The starting design is a 72-residue minibinder that sets two helices against the UPF0102 protein SAMN05216526_0707 from Chromatiales. Every structure and binding outcome here is computed, and none is measured.

Target sequence: MNTKERGDQAERRALEFFIGRGWKPLTQQYRCRQGEIDLILQDADTLVFVEVRQRSRTSFGGPAESITATKIRRLWLAAQHYCQSIRWDGPCRFDVLTIDADQQLHWLPDAFEACA

Starting design: NRVEEARRRMIYEMERLRITISQARDQLERLRESGSSPEDVAKVIKKIIERLKKRATKVREAVEEVLEEASQ

This is the structural model for those sequences.
Amino acid sequence: MNTKERGDQAERRALEFFIGRGWKPLTQQYRCRQGEIDLILQDADTLVFVEVRQRSRTSFGGPAESITATKIRRLWLAAQHYCQSIRWDGPCRFDVLTIDADQQLHWLPDAFEACA
Amino acid sequence: NRVEEARRRMIYEMERLRITISQARDQLERLRESGSSPEDVAKVIKKIIERLKKRATKVREAVEEVLEEASQ
């Protein structure tokens, strides 16, 4: 399974996880000049942007597990672009969903402070 | 089990704090490089402190839960 196929599978797993929690799926792989958001869903009145990550069994808390402040800035710029495109002025947040080597899901809600 | 669940939550809260610290360092770096007014600088620093306090409280609560469950 190549990198693209693994990424697509991980995003499908994440999507199923959140749909199972009653969230409404809106967009996948949203792209703009600033970057890309893996998943965009709605939980009640809140717009939730999700970064989907995969980890190897031995990578816990290591550099590959860290999301840089630069990447977070680009993610929030892309999120703002999406909000403008649908004229969203309600609450929103960024979550992280990590899938480990054992295929276990680790959900980190409200992971990133809003900043640009 | 309950101890393991509490430990997982502690690890999640610690990761959130680490990310918040990284964001704060980046914000302070950009602020130092800008020509922002003293009032704007003070507002940014105040928000950073508030966010850090909030995350530190979450970590403390998670650690207390692990200790409480481990005493069972």

The binder's first helix runs from the target's strand residues His106 and Leu108, past Phe112 in a loop, to helical Ile72 and Arg73. Its second helix meets the target's acidic loop residues Asp110 and Glu113. Each variant mutates the parent sequence, the best binder design so far, and is compared with it.

## Variant 1

Q: What comes of asparagine in place of Gln23, phenylalanine in place of Gln27 and tyrosine in place of Lys54? Gln23 touches the target's Ile72 and Phe112 and hydrogen-bonds to the Glu113 backbone; Gln27 has no steady partner, and Lys54 only grazes Asp110.

A: A predicted loss, with no reliable placement. Asparagine may be too short for that hydrogen bond, though any of the mutations could be responsible.

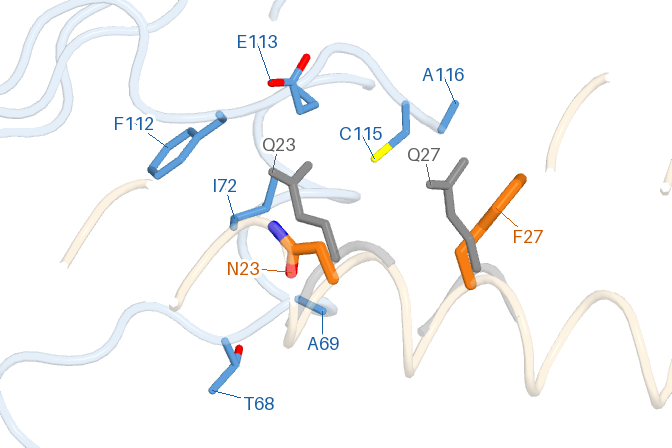
Asparagine 23 and phenylalanine 27, overlaid on the parent's pose near target Ile72, Phe112 and Glu113, with old side chains gray, new ones orange and target residues blue. Dashes in these pictures mark polar contacts in a single prediction; the text counts only contacts that most of the models share.

## Variant 2

Q: How about methionine in place of Ile11, valine in place of Ile19 and leucine in place of Arg51? Ile11 lacks steady contacts, Ile19 rests against the target's Phe112, and Arg51 binds its Glu113 and Ala114 backbone.

A: This scores below the parent and docks uncertainly. Smaller valine may cover Phe112 less well, and leucine cannot form arginine's salt bridge.

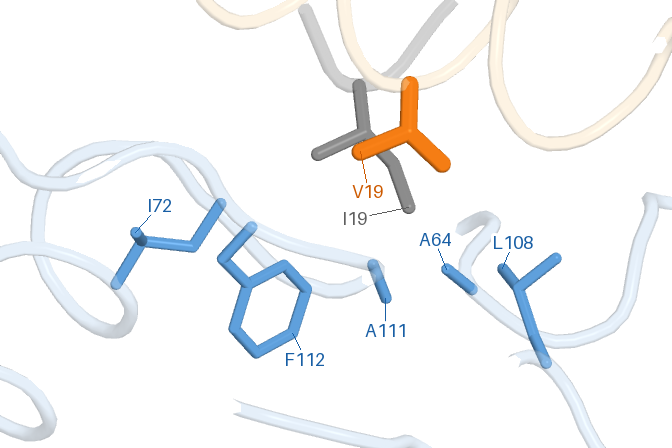
Valine in place of Ile19, near target Ile72 and Phe112.

## Variant 3

Q: What about tyrosine in place of Arg16, histidine in place of Arg18 and glutamine in place of Arg30? Arg16 lies along the target's Leu108 and hydrogen-bonds to the Pro109 backbone, Arg18 has no steady partner, and Arg30 meets the like-charged Arg73.

A: The variant is expected to be a weaker binder. No trustworthy pose emerges; losing Arg16's backbone bond is one possible cause.

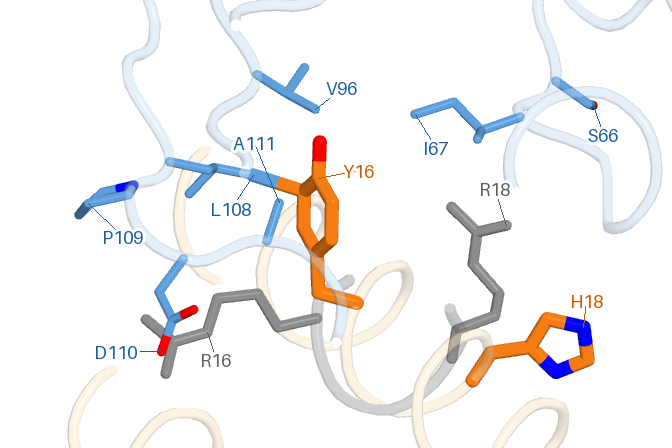
Tyrosine 16 and histidine 18, with target Ile67, Leu108 and Pro109.

## Variant 4

Q: Thr20 brushes the target's Glu113, and Arg30 lies against its Arg73. What follows from asparagine in place of Thr20 and lysine in place of Arg30?

A: A predicted loss, without dependable docking. Lysine keeps the positive charge and asparagine tends to disfavor helices, but the cause is unresolved.

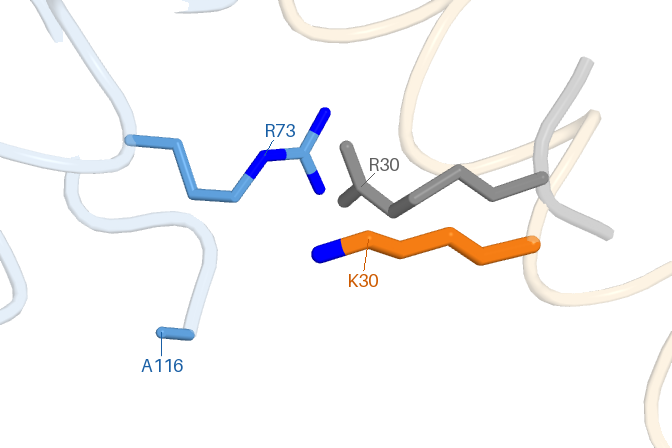
Lysine in place of Arg30, with target Arg73.

## Variant 5

Q: Gln23 meets the target's Ile72, Phe112 and Glu113. How does isoleucine in place of Gln23 fare?

A: It scores below the parent, and its placement is uncertain. Isoleucine's side chain cannot hydrogen-bond, which suggests this position needs a polar tip despite its hydrophobic neighbors.

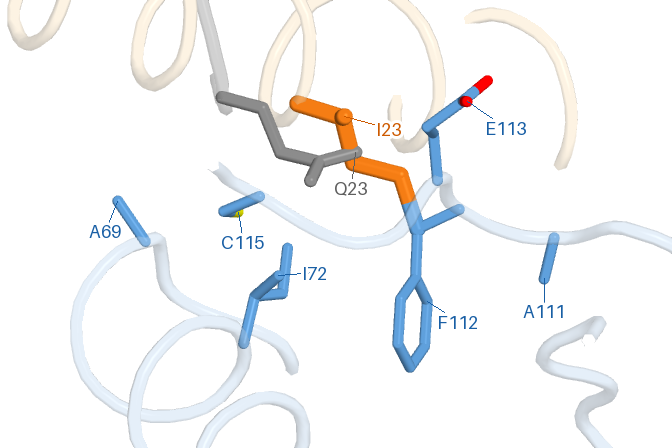
Isoleucine in place of Gln23, among target Ile72, Phe112 and Glu113.

## Variant 6

Q: Tyr12 hydrogen-bonds to the target's His106 and leans on Leu108. What does aspartate in place of Tyr12 do?

A: It brings a predicted gain and joins the parent sequence. Asp12 keeps only the Leu108 contact, but binder Arg16 reaches the target's Asp110 backbone, Ile19 reaches Ile67, and Lys54 pairs with Glu113. Some other loop contacts lapse. Removing the bulky ring may let the helix settle differently.

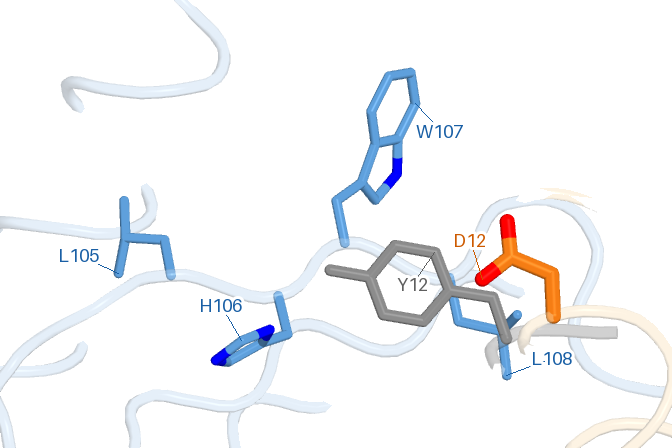
Aspartate in place of Tyr12, beside target His106 and Leu108.

## Variant 7

Q: What happens with lysine in place of Arg16 and asparagine in place of Gln23? Arg16 now hydrogen-bonds to the target's backbone at Pro109 and Asp110, while Gln23 touches Ile72.

A: Weaker binding is expected. Asn23 still touches Ile72, but Lys16 keeps only the Pro109 bond. Arginine's broad, forked tip probably spans neighboring backbone oxygens better.

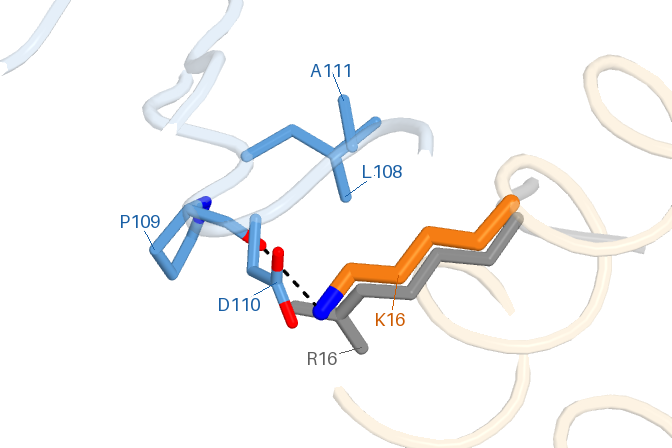
Lysine in place of Arg16, along target Leu108, Pro109 and Asp110.

## Variant 8

Q: Asp12 and Arg16 both touch the target's Leu108, and Arg16 also holds the backbone beyond it. What of glutamate in place of Asp12 and histidine in place of Arg16?

A: A large predicted loss, with no credible pose. Histidine likely lacks arginine's reach, although the longer acid may contribute.

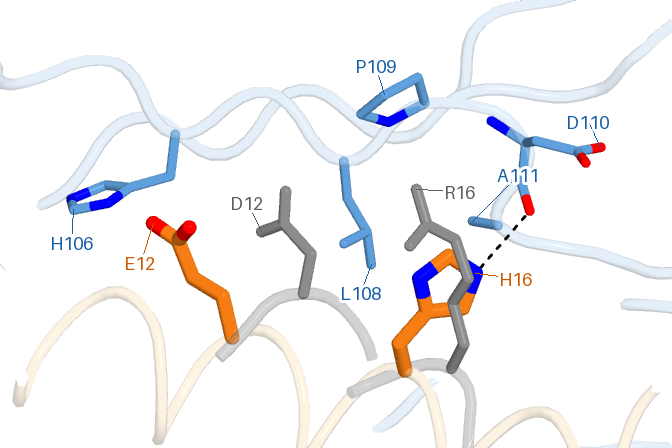
Glutamate 12 and histidine 16, near target His106, Leu108 and Pro109.

## Variant 9

Q: How do arginine in place of Glu15, methionine in place of Arg16 and histidine in place of Arg55 fare? Glu15 touches the target's Leu108, Arg16 holds its backbone, and Arg55 skims Glu113.

A: They score far below the parent, and docking becomes unreliable. Methionine has length but cannot donate arginine's hydrogen bonds; the charge reversal at position 15 may also hurt.

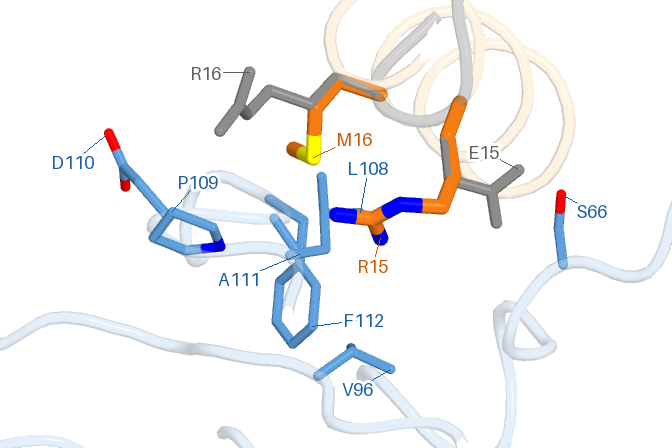
Arginine 15 and methionine 16, overlaid on the parent's pose near target Leu108 and Asp110.

## Variant 10

Q: Asp26 touches the target's Ala69 and forms a salt bridge with Arg73. What results from glutamine in place of Asp26?

A: The variant is expected to be a weaker binder, with no convincing placement. Glutamine perhaps adds bulk without a charge to pay for it.

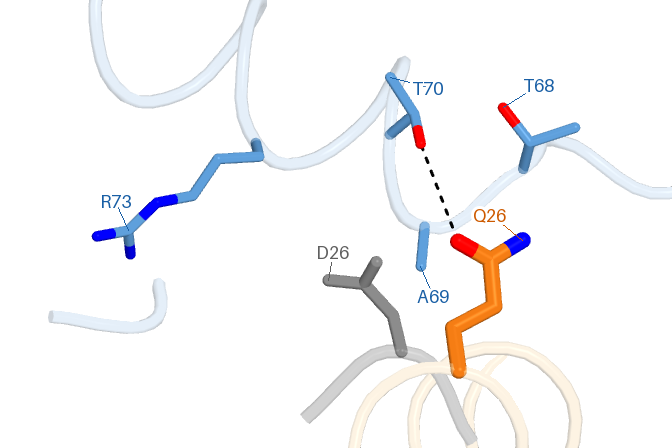
Glutamine in place of Asp26, near target Ala69 and Arg73.

## Variant 11

Q: What about glycine in place of Asp26 and phenylalanine in place of Arg51? Asp26 pairs with the target's Arg73, and Arg51 now touches Cys115.

A: The pair scores above the parent and is carried forward. Gly26 only grazes the target's Ala69, while Phe51 lies against Glu113. Binder Arg55 gains bonds to Glu113 and the Asp110 backbone, though Arg16 and Ile19 each shed a contact. The Arg73 salt bridge is dispensable here, perhaps because the loop is better held, but neither mutation can be credited alone.

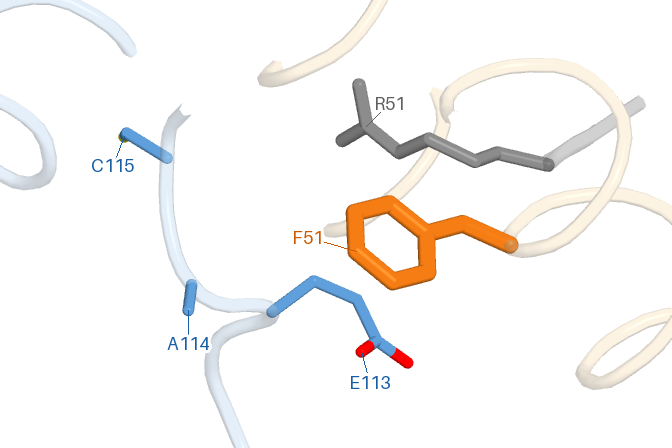
Phenylalanine in place of Arg51, beside target Glu113 and Cys115.

## Variant 12

Q: Ile19 touches the target's Ala111 and Phe112, while Lys47 has no steady partner. What comes of leucine in place of Ile19 and tyrosine in place of Lys47?

A: A predicted loss. Leu19 adds the target's Ile67 and Tyr47 reaches Cys115, so the contacts do not explain it.

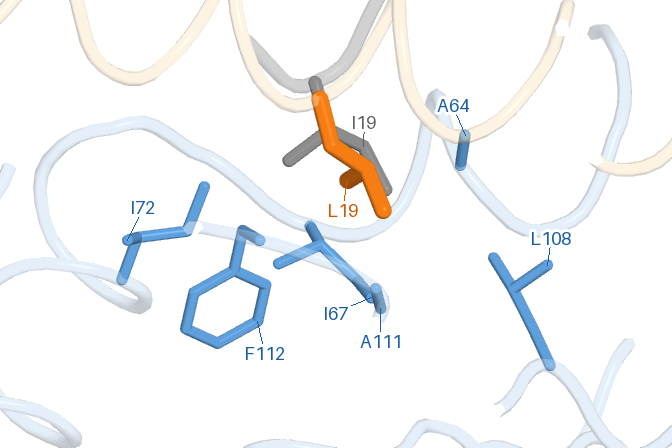
Leucine in place of Ile19, among target Ile67, Ala111 and Phe112.

## Variant 13

Q: Arg30 still lies against the target's Arg73. What does glutamine in place of Arg30 do alone?

A: It scores below the parent. Gln30 hardly reaches Arg73, and removing the like charge is not enough; lost contact may offset any relief.

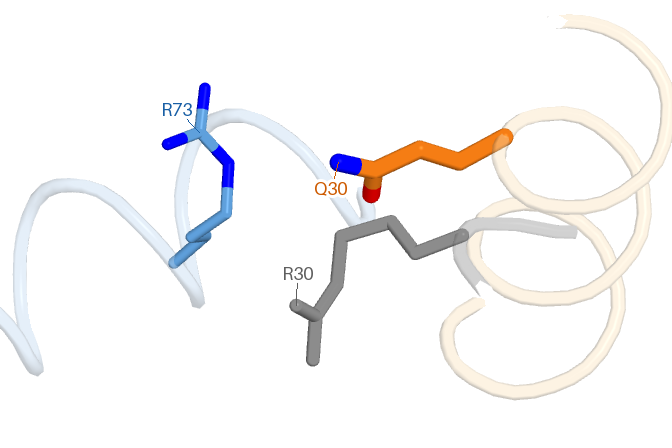
Glutamine in place of Arg30, with target Arg73.

## Variant 14

Q: How do leucine in place of Ile19, leucine in place of Ser22 and glutamine in place of Arg30 fare together? Ile19 touches the target's Ala111 and Phe112, Ser22 skims Ile67 through Ala69, and Arg30 meets Arg73.

A: This is expected to be a stronger binder and becomes the parent. Leu19 adds the target's Ile67, Leu22 settles against Ala69, and Gln30 stays marginal. Since glutamine alone scores lower, the leucines probably help by jointly covering hydrophobic surface, though neither is tested singly.

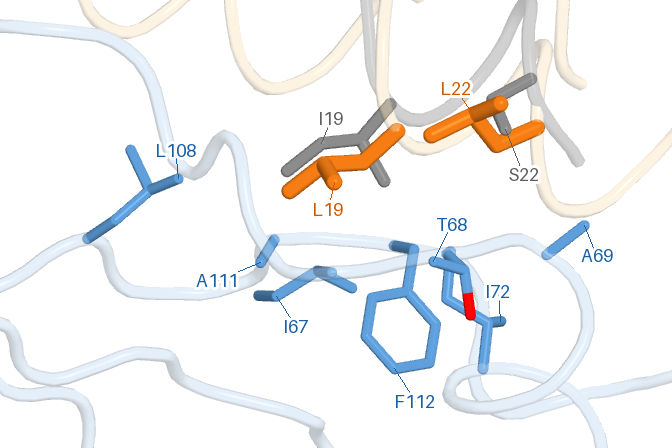
Leucines 19 and 22, facing target Ile67, Ala69, Ile72 and Phe112.

## Variant 15

Q: What follows from phenylalanine in place of Glu15, valine in place of Phe51 and leucine in place of Lys54? Glu15 touches the target's Leu108, Phe51 its Glu113, and Lys54 forms a salt bridge with Glu113.

A: A large predicted loss. Phe15 and Val51 keep those partners, but Leu54 has none, and binder Arg55 also loses its Glu113 salt bridge. Leaving that acid unpaired is plausibly costly.

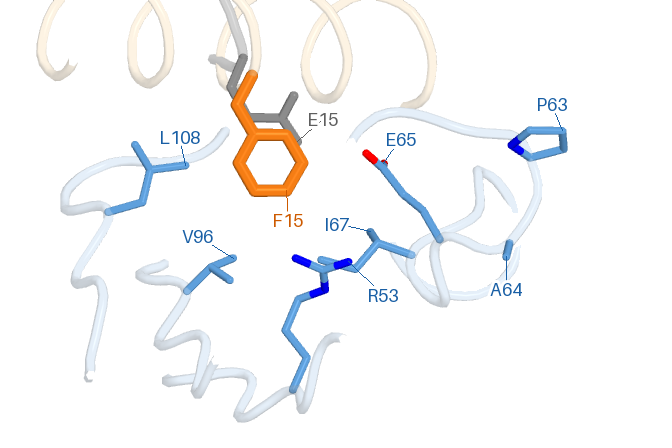
Phenylalanine in place of Glu15, near target Arg53 and Leu108.

## Variant 16

Q: What of tyrosine in place of Arg16, valine in place of Arg18 and valine in place of Gln23? Arg16 and Gln23 hydrogen-bond to the target's backbone, while Arg18 lacks steady contacts.

A: This scores far below the parent, and the binder docks differently. Tyr16 moves to the target's His106 and Trp107, Val18 to Phe60, and Val23 to Ala111 and Phe112. The lost backbone bonds probably help fix the parent's alignment.

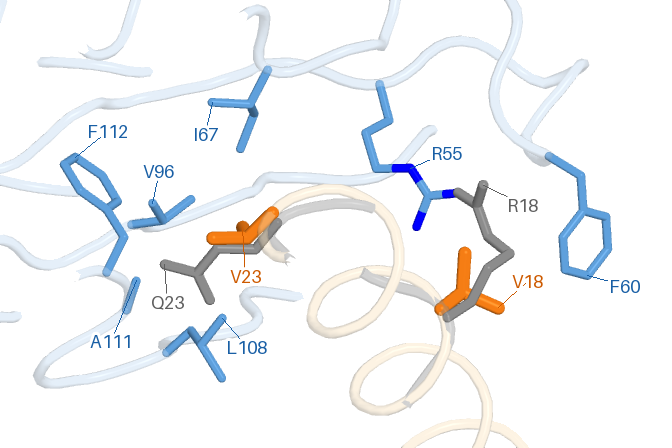
Valines 18 and 23 near target Phe60 and Phe112, with the parent overlaid on the new pose.

## Variant 17

Q: Arg25 has no steady partner, and Gln30 just brushes the target's Arg73. What happens with methionine in place of Arg25 and alanine in place of Gln30?

A: A predicted gain, and both mutations are kept. Neither adds a contact, so the interface offers no explanation. Both residues favor helices, which might steady the binder.

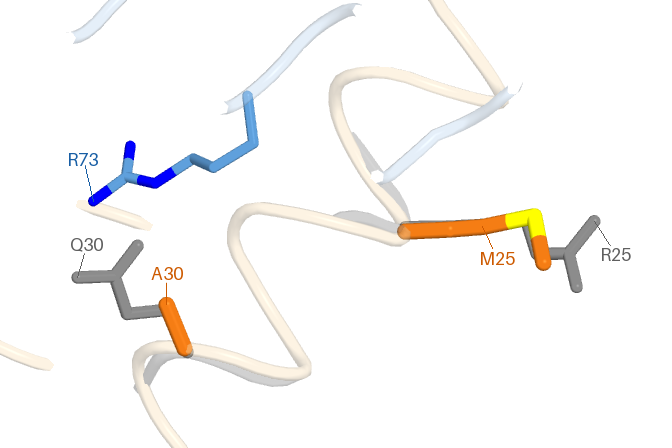
Methionine 25 and alanine 30, with target Arg73.

## Variant 18

Q: How about glutamate in place of Arg18 and lysine in place of Arg55? Arg18 grazes the target's Ile67; Arg55 forms salt bridges with Asp110 and Glu113 and hydrogen-bonds to the Asp110 backbone.

A: The variant is expected to be a weaker binder. Glu18 has no steady partner, and Lys55 holds only Glu113. Binder Glu15 gains the target's Arg53, while Asp12 loses a hydrogen bond to His106. Lysine probably cannot span both loop acids as arginine does.

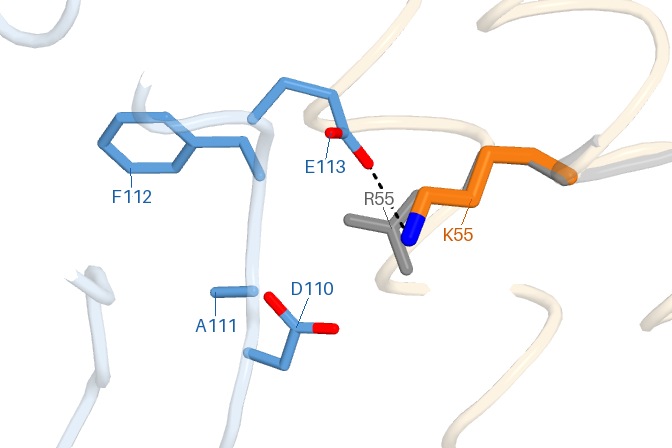
Lysine in place of Arg55, near target Asp110 and Glu113.

## What the target wants

The best design is variant 17, which has a confidently modelled interface and is expected to be a far stronger binder than the starting design.

Final design: NRVEEARRRMIDEMERLRLTILQAMGQLEALRESGSSPEDVAKVIKKIIEFLKKRATKVREAVEEVLEEASQ

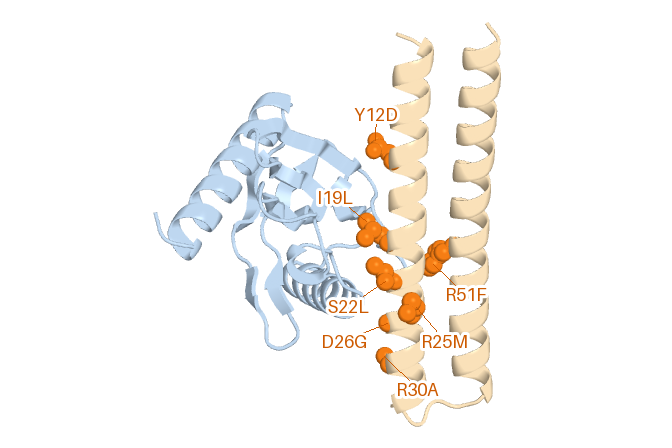
The final complex, with the target pale blue, the binder pale orange and side chains that differ from the start as orange spheres.

The predictions favor a hydrophobic center flanked by hydrogen bonds to the target's backbone. Binder Leu19 and Leu22 together cover the target's Ile67, Ala69, Ile72, Ala111 and Phe112. On either side, long polar residues provide anchors: Arg16 for the backbone of target Pro109 and Asp110, and Gln23 for that of Glu113. Binder position 12 favors aspartate over tyrosine beside the target's His106, and Glu15 rests on Leu108.

On the second helix, the predictions favor Lys54 and Arg55 to complement the target's acidic loop, with Phe51 against its Glu113 and Ala116. Near the target's Arg73, small residues at binder positions 26 and 30 suffice in this combination.

Avoid replacing Arg16 or Gln23, or weakening the positive pair at 54 and 55. Every variant that does so scores below its parent, although only Gln23 among these is mutated on its own.